# Reading an Antibody Interface on an HNH Domain-Containing Protein

The target is a bacterial HNH domain-containing protein; the sequence shown may be one domain of it.

Target sequence: MPTTAAQHCMLCQRQVELTFHHLIPRKMHRRAFFKKHYDKAQLQAGIMLCRLCHKTIHRFYDEMTLAKEYNSLALLLTSEKVQQHIEWAKKQR

Starting design, an antibody Fv with each chain numbered sequentially: VH: EVQLVESGGGLVQPGGSLRLSCAASGFTSGNYFVHWVRQAPGKGLEWVARIDPLWGITRYADSVKGRFTISADTSKNTAYLQMNSLRAEDTAVYYCARTILDLSASDQYFEYWGQGTLVTVSS VL: DIQMTQSPSSLSASVGDRVTITCRASQDISVSLFNLLAWYQQKPGKAPKLLIYWGSELQSGVPSRFSGSGSGTDFTLTISSLQPEDFATYYCQQPYTSPRTFGQGTKVEIK

Backbone model:
């Protein structure tokens, strides 16, 4: 459950202010394909990220790519761009 | 309750072609990857290819790129591995494997496996 | 490619023994708090079975005598009290980068 882990950013693990990242970004929820193939619980699923990590993954990937290719924490963790960012981010204040 | 059944293996000459099938049952739609993993006789496991059947996104090991094509037919809950230009080193038991996802954190690990189908490439 | 090297290649042990198998990745496969490593068990003539994911998380239905530990490049699978049904080959696997790679396997034989 996102709330039980919500004190740390799920990517960089810093204890800073967090925002909610929809694993399937909210803009995609309106599209017929997503309404047909995902239920409400899947569309509402997300992880808590600090602002830095949240902005960074949206800089790396457009929302369709996030929805198609990086729609789970496990998938995000296999991205080379995300891996490199996390190494840098965990050293920040 | 979840089952994966491979079929289509057999004996084929070098340079030949073969198509493997991975039929799934007990799954719901759309939120999974299908993988092929092979094991040469007496050897270890080698990942071959992956497909996201919903989006059609594929990935291949370098050893098979350009020769193998993974595909899926979601209406039949079946994935396929088309193997062309077969070589002796492609001889192996071919397993299909997958994760059932509710967008859980375990989608990168092979939770479900079929029993395998043998491909022998020999003159 | 990330090479995964297991030690030992084989071992013989008695029922009740503590068994330790190691897996070394050719580069760091930890991201944040997550160790991107799994362990599989394969019995002769059977498909592999997932035991452990994320380095230390026990898969549902797997006996608690199995445990995983380690981080970075060095990981360990431990069987705290070997049972007759644990005769198998064990593989580690990384999903950190493509291609996904497995260790060469460790065969565990019962004396």
């Amino acid at each position: 459950m996102p709330t039980t882990a919500a004190q740390h950013c799920m990517l960089c693990q810093r204890q800073v202010e967090l925002t909610f990242h929809h694993l399937i970004p909210r803009k995609m929820h309106r599209r017929a394909f997503f309404k047909k193939h995902y239920d409400k619980a899947q569309l509402q699923a997300g992880i808590m990220l600090c602002r830095l990590c949240h902005k960074t993954i949206h800089r790396f990937y457009d929302e369709m790519t996030l929805a198609k290719e990086y729609n789970s924490l496990a998938l995000l963790l296999t991205s080379e761009k995300v891996q490199q960012h996390i190494e840098w981010a965990k050293k920040q204040r | 309750e979840v089952q994966l059944v491979e079929s289509g293996g057999g004996l084929v000459q070098p340079g030949g072609s073969l198509r493997l099938s991975c039929a799934a049952s007990g799954f719901t739609s759309g939120n999974y990857f299908v993988h092929w993993v092979r094991q040469a006789p007496g050897k270890g496991l080698e990942w071959v290819a992956r497909i996201d059947p919903l989006w059609g996104i594929t990935r291949y090991a370098d050893s098979v790129k350009g020769r193998f094509t993974i595909s899926a037919d979601t209406s039949k809950n079946t994935a396929y591995l088309q193997m062309n230009s077969l070589r002796a080193e492609d001889t192996a038991v071919y397993y299909c494997a997958r994760t059932i996802l509710d967008l859980s954190a375990s989608d990168q690990y092979f939770e479900y496996w079929g029993q395998g189908t043998l491909v022998t490439v020999s003159s | 490619d990330i090479q995964m090297t297991q030690s030992p290649s084989s071992l013989s042990a008695s029922v009740g023994d503590r068994v330790t198998i190691t897996c070394r990745a050719s580069q760091d496969i930890s991201v944040s708090l997550f160790n991107l490593l799994a362990w599989y068990q394969q019995k002769p003539g059977k498909a592999p079975k997932l035991l452990i994911y994320w380095g230390s998380e026990l898969q549902s239905g797997v006996p608690s005598r199995f445990s995983g530990s380690g981080s970075g490049t060095d990981f360990t699978l431990t069987i705290s009290s070997l049972q007759p049904e644990d005769f198998a080959t064990y593989y580690c696997q990384q999903p950190y980068t493509s291609p996904r790679t497995f260790g060469q396997g460790t065969k565990v034989e019962i004396k």

No laboratory measurements went into this account: structures and binding effects alike are computed.

## CDR-H1 and CDR-L1

What happens if two small polar residues are exchanged together, H:N31H/L:S32T? In the starting design, our first reference, H:Asn31 in CDR-H1 sits against target Tyr38. L:Ser32 in CDR-L1 hydrogen-bonds to the backbone of target Leu11 and to target Gln13.

Prediction: the calculation neither favors nor disfavors this variant, so the reference stays. H:His31 keeps Tyr38 and adds hydrogen bonds to target Tyr38 and Asn71. L:Thr32 keeps the Leu11 bond and touches target Cys12, Gln13 and Ile86. Thr is only slightly larger than Ser, which may be why it is tolerated.

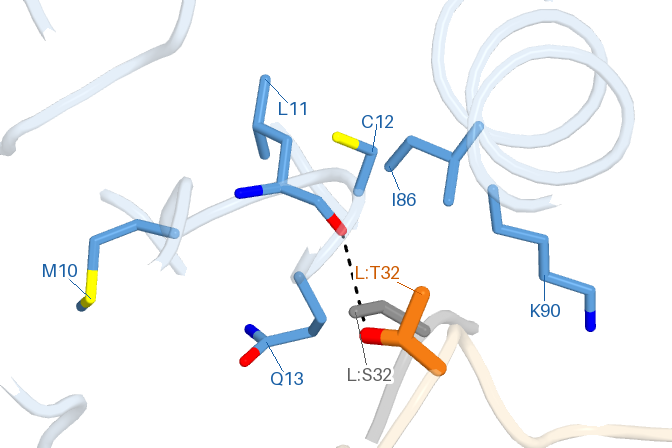
L:S32T, with the old side chain in gray, the new one in orange and target residues, including Leu11, Gln13 and Ile86, in blue. Here and below, any dashes link polar atoms that lie close in one sampled model; the text goes by what most predictions agree on, which may be fewer bonds.

## CDR-H2, CDR-H3 and their light-chain partners

Can H:I57W/H:D107G/L:Y96T hold the same surface? H:Ile57 in CDR-H2 rests on target Lys68 and Glu69. H:Asp107 in CDR-H3 hydrogen-bonds to target Ser72, while L:Tyr96 in CDR-L3 contacts target Gln83 and hydrogen-bonds to it through both backbone and side chain.

Prediction: this variant is expected to reduce affinity greatly, and the reference is unchanged. The model gives no reliable placement for the new residues, so their contacts can't be read. One plausible factor is that Gly has no side chain with which to replace Asp's hydrogen bond.

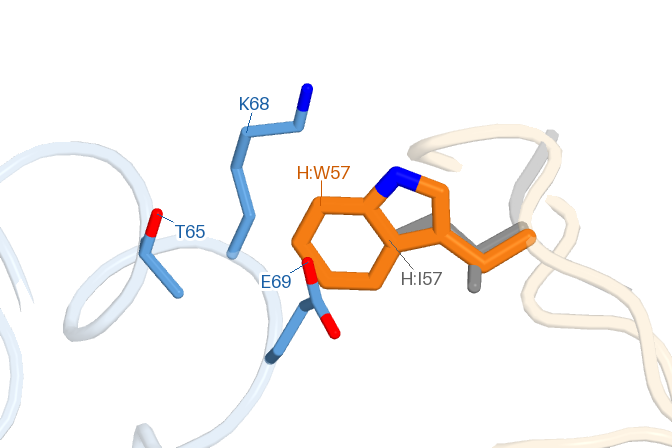
H:I57W laid onto the earlier design's pose, with target Thr65, Lys68 and Glu69.

How much does the type of aromatic ring matter at H:55? The variant is H:W55Y/H:A105G/L:S32Y. H:Trp55 in CDR-H2 covers target Phe33, Phe34 and Lys68 and hydrogen-bonds to target Tyr38. H:Ala105 in CDR-H3 only grazes target Ala74, and L:Ser32 holds Leu11 and Gln13 as before.

Prediction: by the model, this variant is far less likely to bind, and nothing is carried forward. Its interface isn't resolved with confidence. Tyr is much bulkier than Ser, so crowding at L:32 is a possible cause, but the three swaps can't be separated.

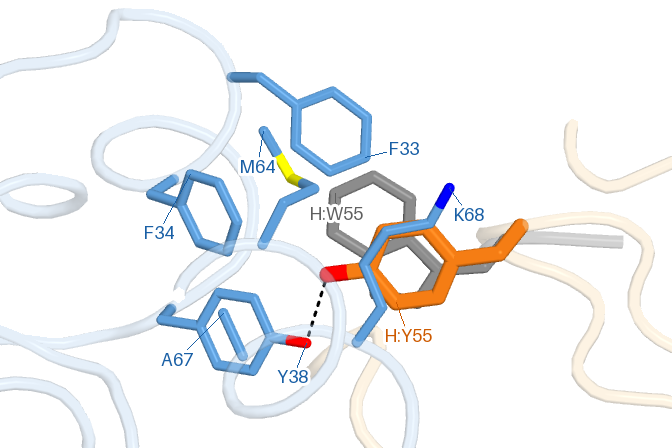
H:W55Y, with target residues including Phe33, Phe34, Tyr38 and Lys68.

## CDR-L1 position 34 and nearby loops

Does L:34 need a ring, or will any greasy side chain do? The variant is H:D102L/L:F34M. L:Phe34 in CDR-L1 lies against target Leu73 and Leu77; H:Asp102 in CDR-H3 has no lasting target contact.

Prediction: the pair is disfavored by the calculation, and the reference remains. The new contacts are too uncertain to describe. Met is hydrophobic but lacks Phe's aromatic ring, which may matter here, though H:D102L could equally be to blame.

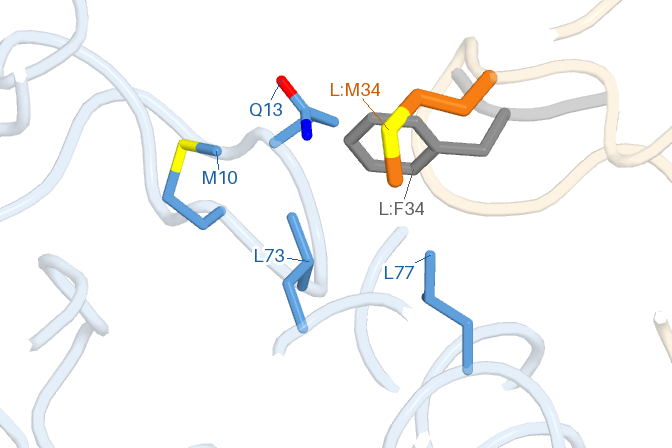
L:F34M laid onto the earlier design's pose, with target Met10, Gln13, Leu73 and Leu77.

What if the ring stays but gains a hydroxyl, while CDR-L3 changes too? The variant is L:F34Y/L:P95R/L:Y96D. L:Phe34 touches Leu73 and Leu77, L:Pro95 lightly brushes target Thr78, and L:Tyr96 engages Gln83.

Prediction: this variant is predicted to bind much more weakly, so all three swaps are dropped. No trustworthy pose shows what replaces the old contacts. Asp is far shorter than Tyr and may reach Gln83 poorly, but the loss can't be assigned to one swap.

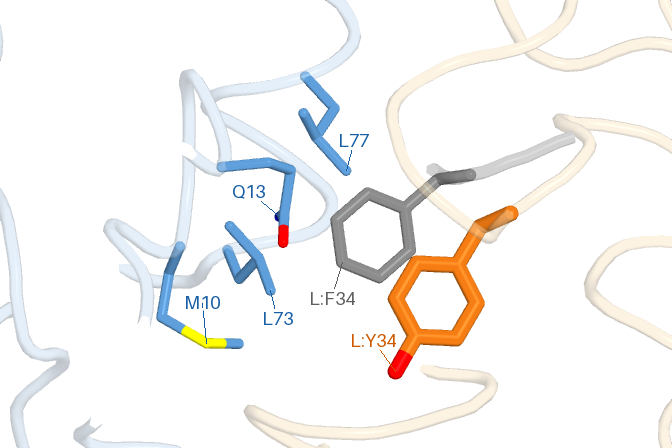
L:F34Y laid onto the earlier design's pose, with target Met10, Gln13, Leu73 and Leu77.

And the same Tyr in different company, H:L101I/L:F34Y? H:Leu101 in CDR-H3 makes no steady contact with the target, and L:Phe34 still lies on Leu73 and Leu77.

Prediction: this variant is expected to enhance affinity, and both swaps enter the reference. L:Tyr34 keeps both leucines and adds hydrogen bonds to the backbone of target Met10 and to Gln13. H:Ile101 makes only faint contacts, and L:Trp54 now meets target Ala74. The added hydroxyl probably allows the new polar contacts, but the pair shares the credit.

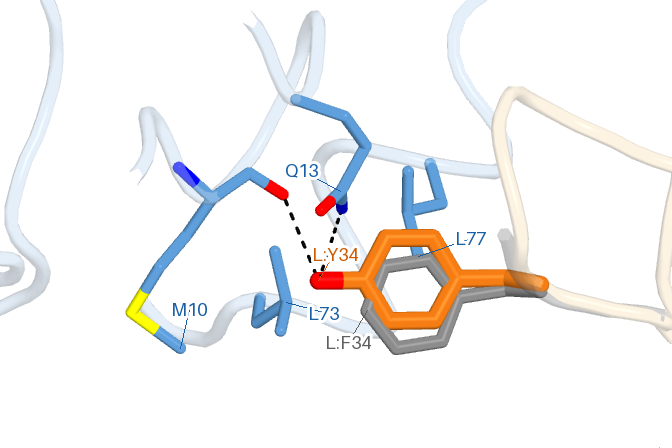
L:F34Y, with target Met10, Gln13, Leu73 and Leu77.

## CDR-H2, CDR-H3 and CDR-L3

Is the hydrogen bond from H:Trp55 indispensable? Consider H:W55F/L:Y96H. H:Trp55 covers Phe33, Phe34 and Lys68 and bonds to Tyr38; L:Tyr96 grips Gln83 through backbone and side chain.

Prediction: the model sees essentially no difference, and the reference stays as it was. H:Phe55 keeps the three packing contacts but loses the bond to Tyr38, as expected for a side chain with no polar group. L:His96 reproduces every listed Gln83 contact. The aromatic surface may therefore count for more than that one bond.

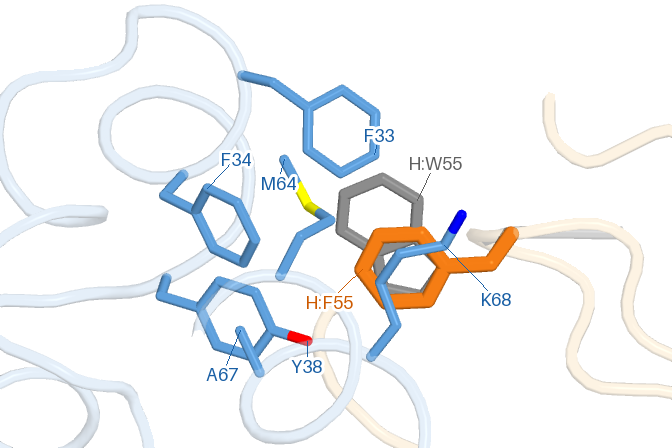
H:W55F, with target residues including Phe33, Phe34, Tyr38 and Lys68.

Can CDR-L3 exchange a ring for a charge, as in L:Y96K/L:T97N? L:Tyr96 makes the Gln83 contacts just described, whereas L:Thr97 has no steady partner on the target.

Prediction: this variant is favored by the calculation, and both swaps are carried forward. L:Lys96 keeps its backbone hydrogen bond to Gln83 and its packing there, without the side-chain bond. L:Asn97 supplies a hydrogen bond to Gln83, a natural match of polar groups that may help. Small contacts from L:Val31 to Ile86 and L:Trp54 to Leu73 disappear.

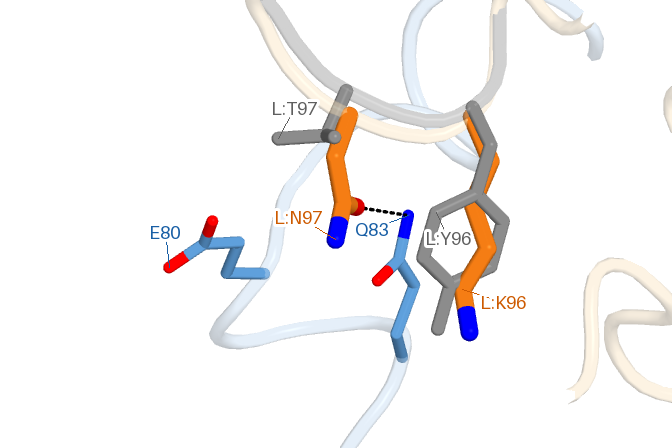
L:Y96K/L:T97N, with target Glu80 and Gln83.

What do two heavy-chain leucines contribute? The variant is H:L54G/H:L103Q. H:Leu54 in CDR-H2 touches target Phe33, His37 and Tyr38; H:Leu103 in CDR-H3 touches target Gln42 and Ala45.

Prediction: the variant is less likely to bind, by the model, and the reference keeps both leucines. H:Gly54 just grazes Phe33, H:Gln103 shifts to target Leu23, and H:Trp55 loses its bond to Tyr38. Removing a hydrophobic side chain at H:54 plausibly costs contact area, though H:L103Q may add to the loss.

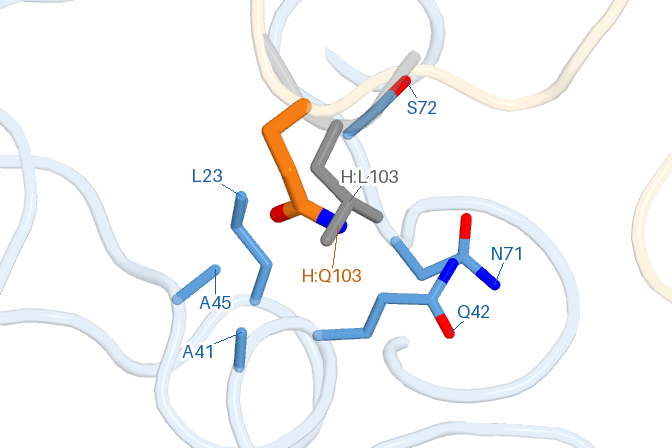
H:L103Q, with target residues including Leu23, Gln42 and Ala45.

## CDR-L1 alongside CDR-H3

Would more aromatic surface in CDR-L1 make up for lost hydrogen bonds? The variant is L:L33F/L:Y34F/L:N97H. L:Leu33 touches Gln13. L:Tyr34 meets Met10, Leu73 and Leu77 and bonds to Gln13 and the Met10 backbone. L:Asn97 bonds to Gln83.

Prediction: this variant is predicted to bind more tightly, and all three swaps join the reference. L:Phe33 now reaches target His8 and Met10 as well as Gln13. L:Phe34 keeps its packing but not its hydrogen bonds, and L:His97 keeps the Gln83 bond. L:Ser32 also gains a bond to the Met10 backbone. The larger ring at L:33 probably explains its wider contact, but no swap is isolated.

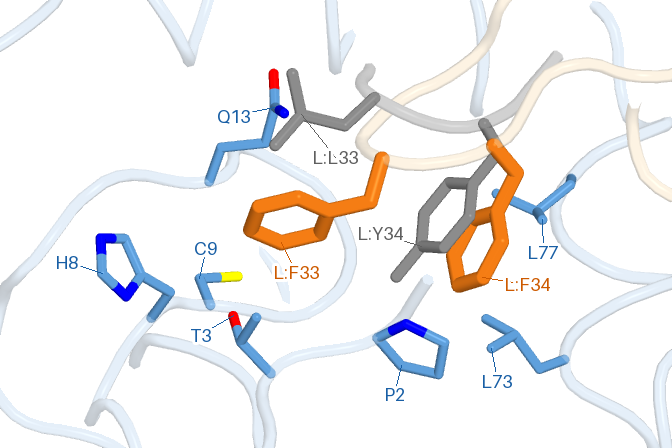
L:Y34F/L:L33F, with target residues including His8, Gln13, Leu73 and Leu77.

Can the heavy chain be trimmed at three points, H:W55F/H:L103G/H:D107V? H:Trp55 has its usual contacts, H:Leu103 now rests on Leu23, and H:Asp107 bonds to Ser72.

Prediction: a large loss of affinity is expected, and the reference is kept. H:Phe55 retains its packing without the Tyr38 bond, H:Gly103 makes only glancing contacts, and H:Val107 barely meets Ala74. Val can't replace Asp's side-chain hydrogen bond, a likely contributor. Bonds from L:His97 to Gln83 and packing of H:Gln108 on Ala74 also vanish.

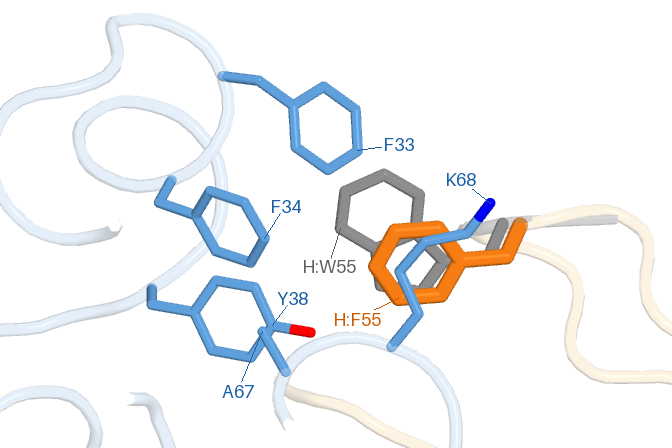
H:W55F, with target residues including Phe33, Phe34, Tyr38 and Lys68.

What if an idle CDR-H3 residue becomes hydrophobic, as in H:S104I/L:F34Y? H:Ser104 has no steady contact; L:Phe34 touches Met10, Leu73 and Leu77.

Prediction: the calculation strongly disfavors this variant, so neither swap is kept. H:Ile104 does gain Leu73 and a backbone-to-backbone hydrogen bond with Ala74, and L:Tyr34 bonds to the Met10 backbone. Yet H:Arg59 loses its salt bridge with target Glu69, and H:Ile57 leaves Lys68. The bulkier Ile may disturb the fit elsewhere.

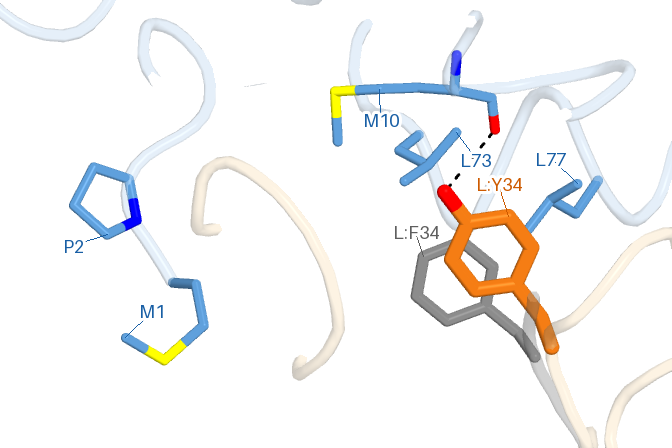
H:S104I/L:F34Y, showing L:F34Y with target residues including Met10, Leu73 and Leu77.

## CDR-L1 at the target's Met10 to Gln13 loop

How exacting are H:54 and L:32? Try H:L54I/L:S32N. H:Leu54 touches Phe33, His37 and Tyr38. L:Ser32 bonds to the backbones of Met10 and Leu11, packs on Leu11, and bonds to Gln13 through its own backbone.

Prediction: this variant is expected to bind far more weakly, and the reference holds. H:Ile54 keeps all three contacts, so the listed contacts there explain nothing. L:Asn32 keeps the Leu11 backbone bond but loses Met10's, while L:Phe33 leaves His8 and L:Lys96 loses its bond to Gln83. Asn's larger side chain may fit less well.

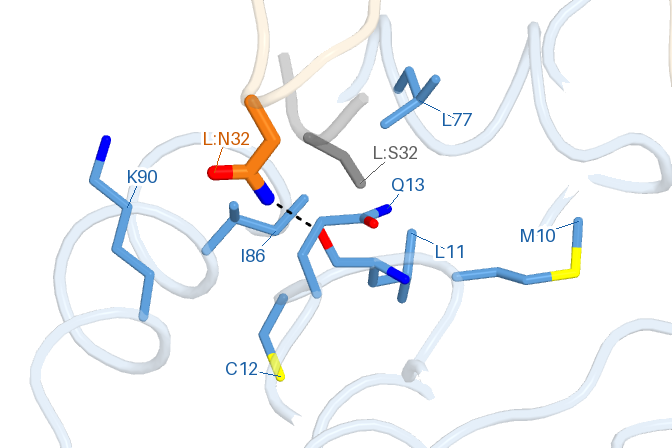
L:S32N, with target residues including Met10, Leu11, Gln13 and Ile86.

Can L:32 turn hydrophobic? The variant is H:I101S/L:S32L/L:L36I. H:Ile101 barely meets Asn71 and Ser72, L:Ser32 has the bonds just listed, and L:Leu36 packs on Leu77.

Prediction: the model rates this variant far less likely to bind, and no swap is retained. L:Leu32 moves to Ile86 and target Glu87, while L:Ile36 and H:Ser101 have no steady contact. The H:Arg59 salt bridge is lost too. Leu can't form Ser's side-chain hydrogen bonds, which probably hurts.

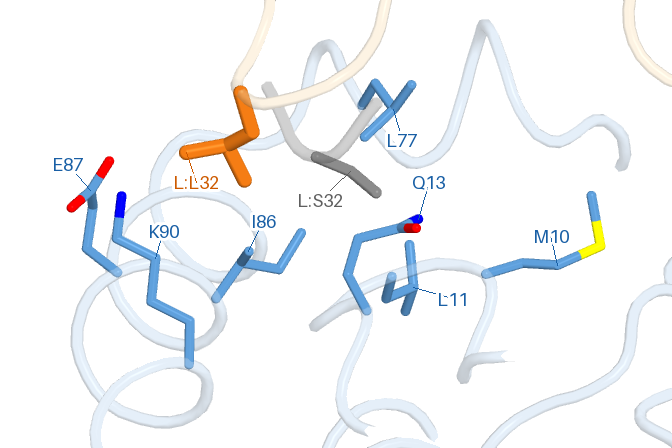
L:S32L, with target residues including Met10, Leu11, Ile86 and Glu87.

Finally for this loop, would a ring at H:54 and a charge at L:32 suit, as H:L54F/L:S32E? The old residues have the contacts given above.

Prediction: affinity is expected to drop sharply, and the reference stands. The modelled pose is too unsure to reveal new contacts. Glu is larger than Ser and negatively charged, either of which may be unwelcome, but H:L54F is not excluded as the cause.

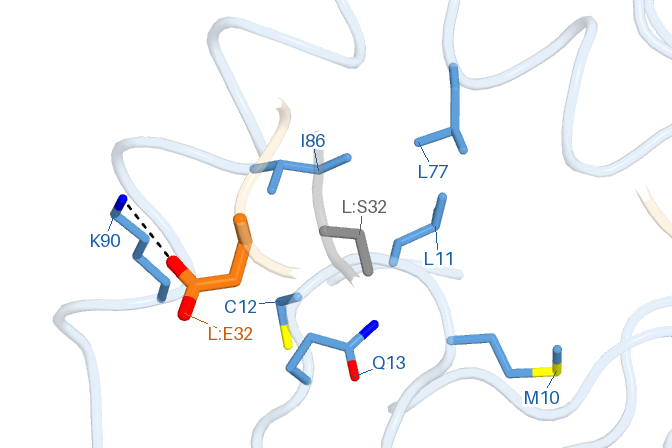
L:S32E, with target residues including Met10, Leu11, Gln13 and Ile86.

The best design overall is therefore the reference set by L:L33F/L:Y34F/L:N97H. Relative to the start it carries H:L101I/L:L33F/L:Y96K/L:T97H, with L:34 back to Phe. It is predicted to bind much more tightly than the start, with moderate confidence in its interface.

Final design: VH: EVQLVESGGGLVQPGGSLRLSCAASGFTSGNYFVHWVRQAPGKGLEWVARIDPLWGITRYADSVKGRFTISADTSKNTAYLQMNSLRAEDTAVYYCARTIIDLSASDQYFEYWGQGTLVTVSS VL: DIQMTQSPSSLSASVGDRVTITCRASQDISVSFFNLLAWYQQKPGKAPKLLIYWGSELQSGVPSRFSGSGSGTDFTLTISSLQPEDFATYYCQQPKHSPRTFGQGTKVEIK

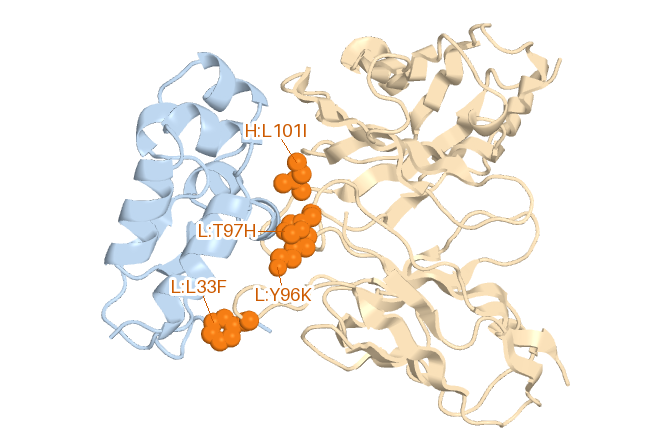
The whole final complex, with the target pale blue, the binder pale orange and the side chains that differ from the start as orange spheres.

## What this target wants from a binder

Every variant combines swaps, so these lessons are what the predictions favor, not proven rules.

On the heavy chain, they favor a broad aromatic side chain at H:55 over Phe33, Phe34 and Lys68; Phe is tolerated in one pairing, but not in a heavier set of changes. They favor Leu at H:54, since variants with Gly, Ile or Phe there all fall behind. Leu at H:103 and a hydrogen-bonding Asp at H:107, facing Ser72, also look worth keeping. H:Arg59 pairs with Glu69 and was never swapped, but its salt bridge is missing in two strongly disfavored variants.

On the light chain, L:32 seems to want something small that can hydrogen-bond to the Met10 to Leu11 backbone: Ser, or perhaps Thr. Variants with Tyr, Asn, Leu or Glu all fare much worse. An aromatic residue suits L:33, near His8, Met10 and Gln13, and L:34, against Met10, Leu73 and Leu77. At L:34, Phe and Tyr both appear in improved variants, so the hydroxyl looks optional. Facing Gln83, Lys at L:96 and a polar Asn or His at L:97 are favored.

The predictions advise against bulk or charge at L:32, short side chains such as Thr or Asp at L:96, and loss of the H:Asp107 bond. They also caution that a new contact, like that of H:Ile104, need not improve the whole.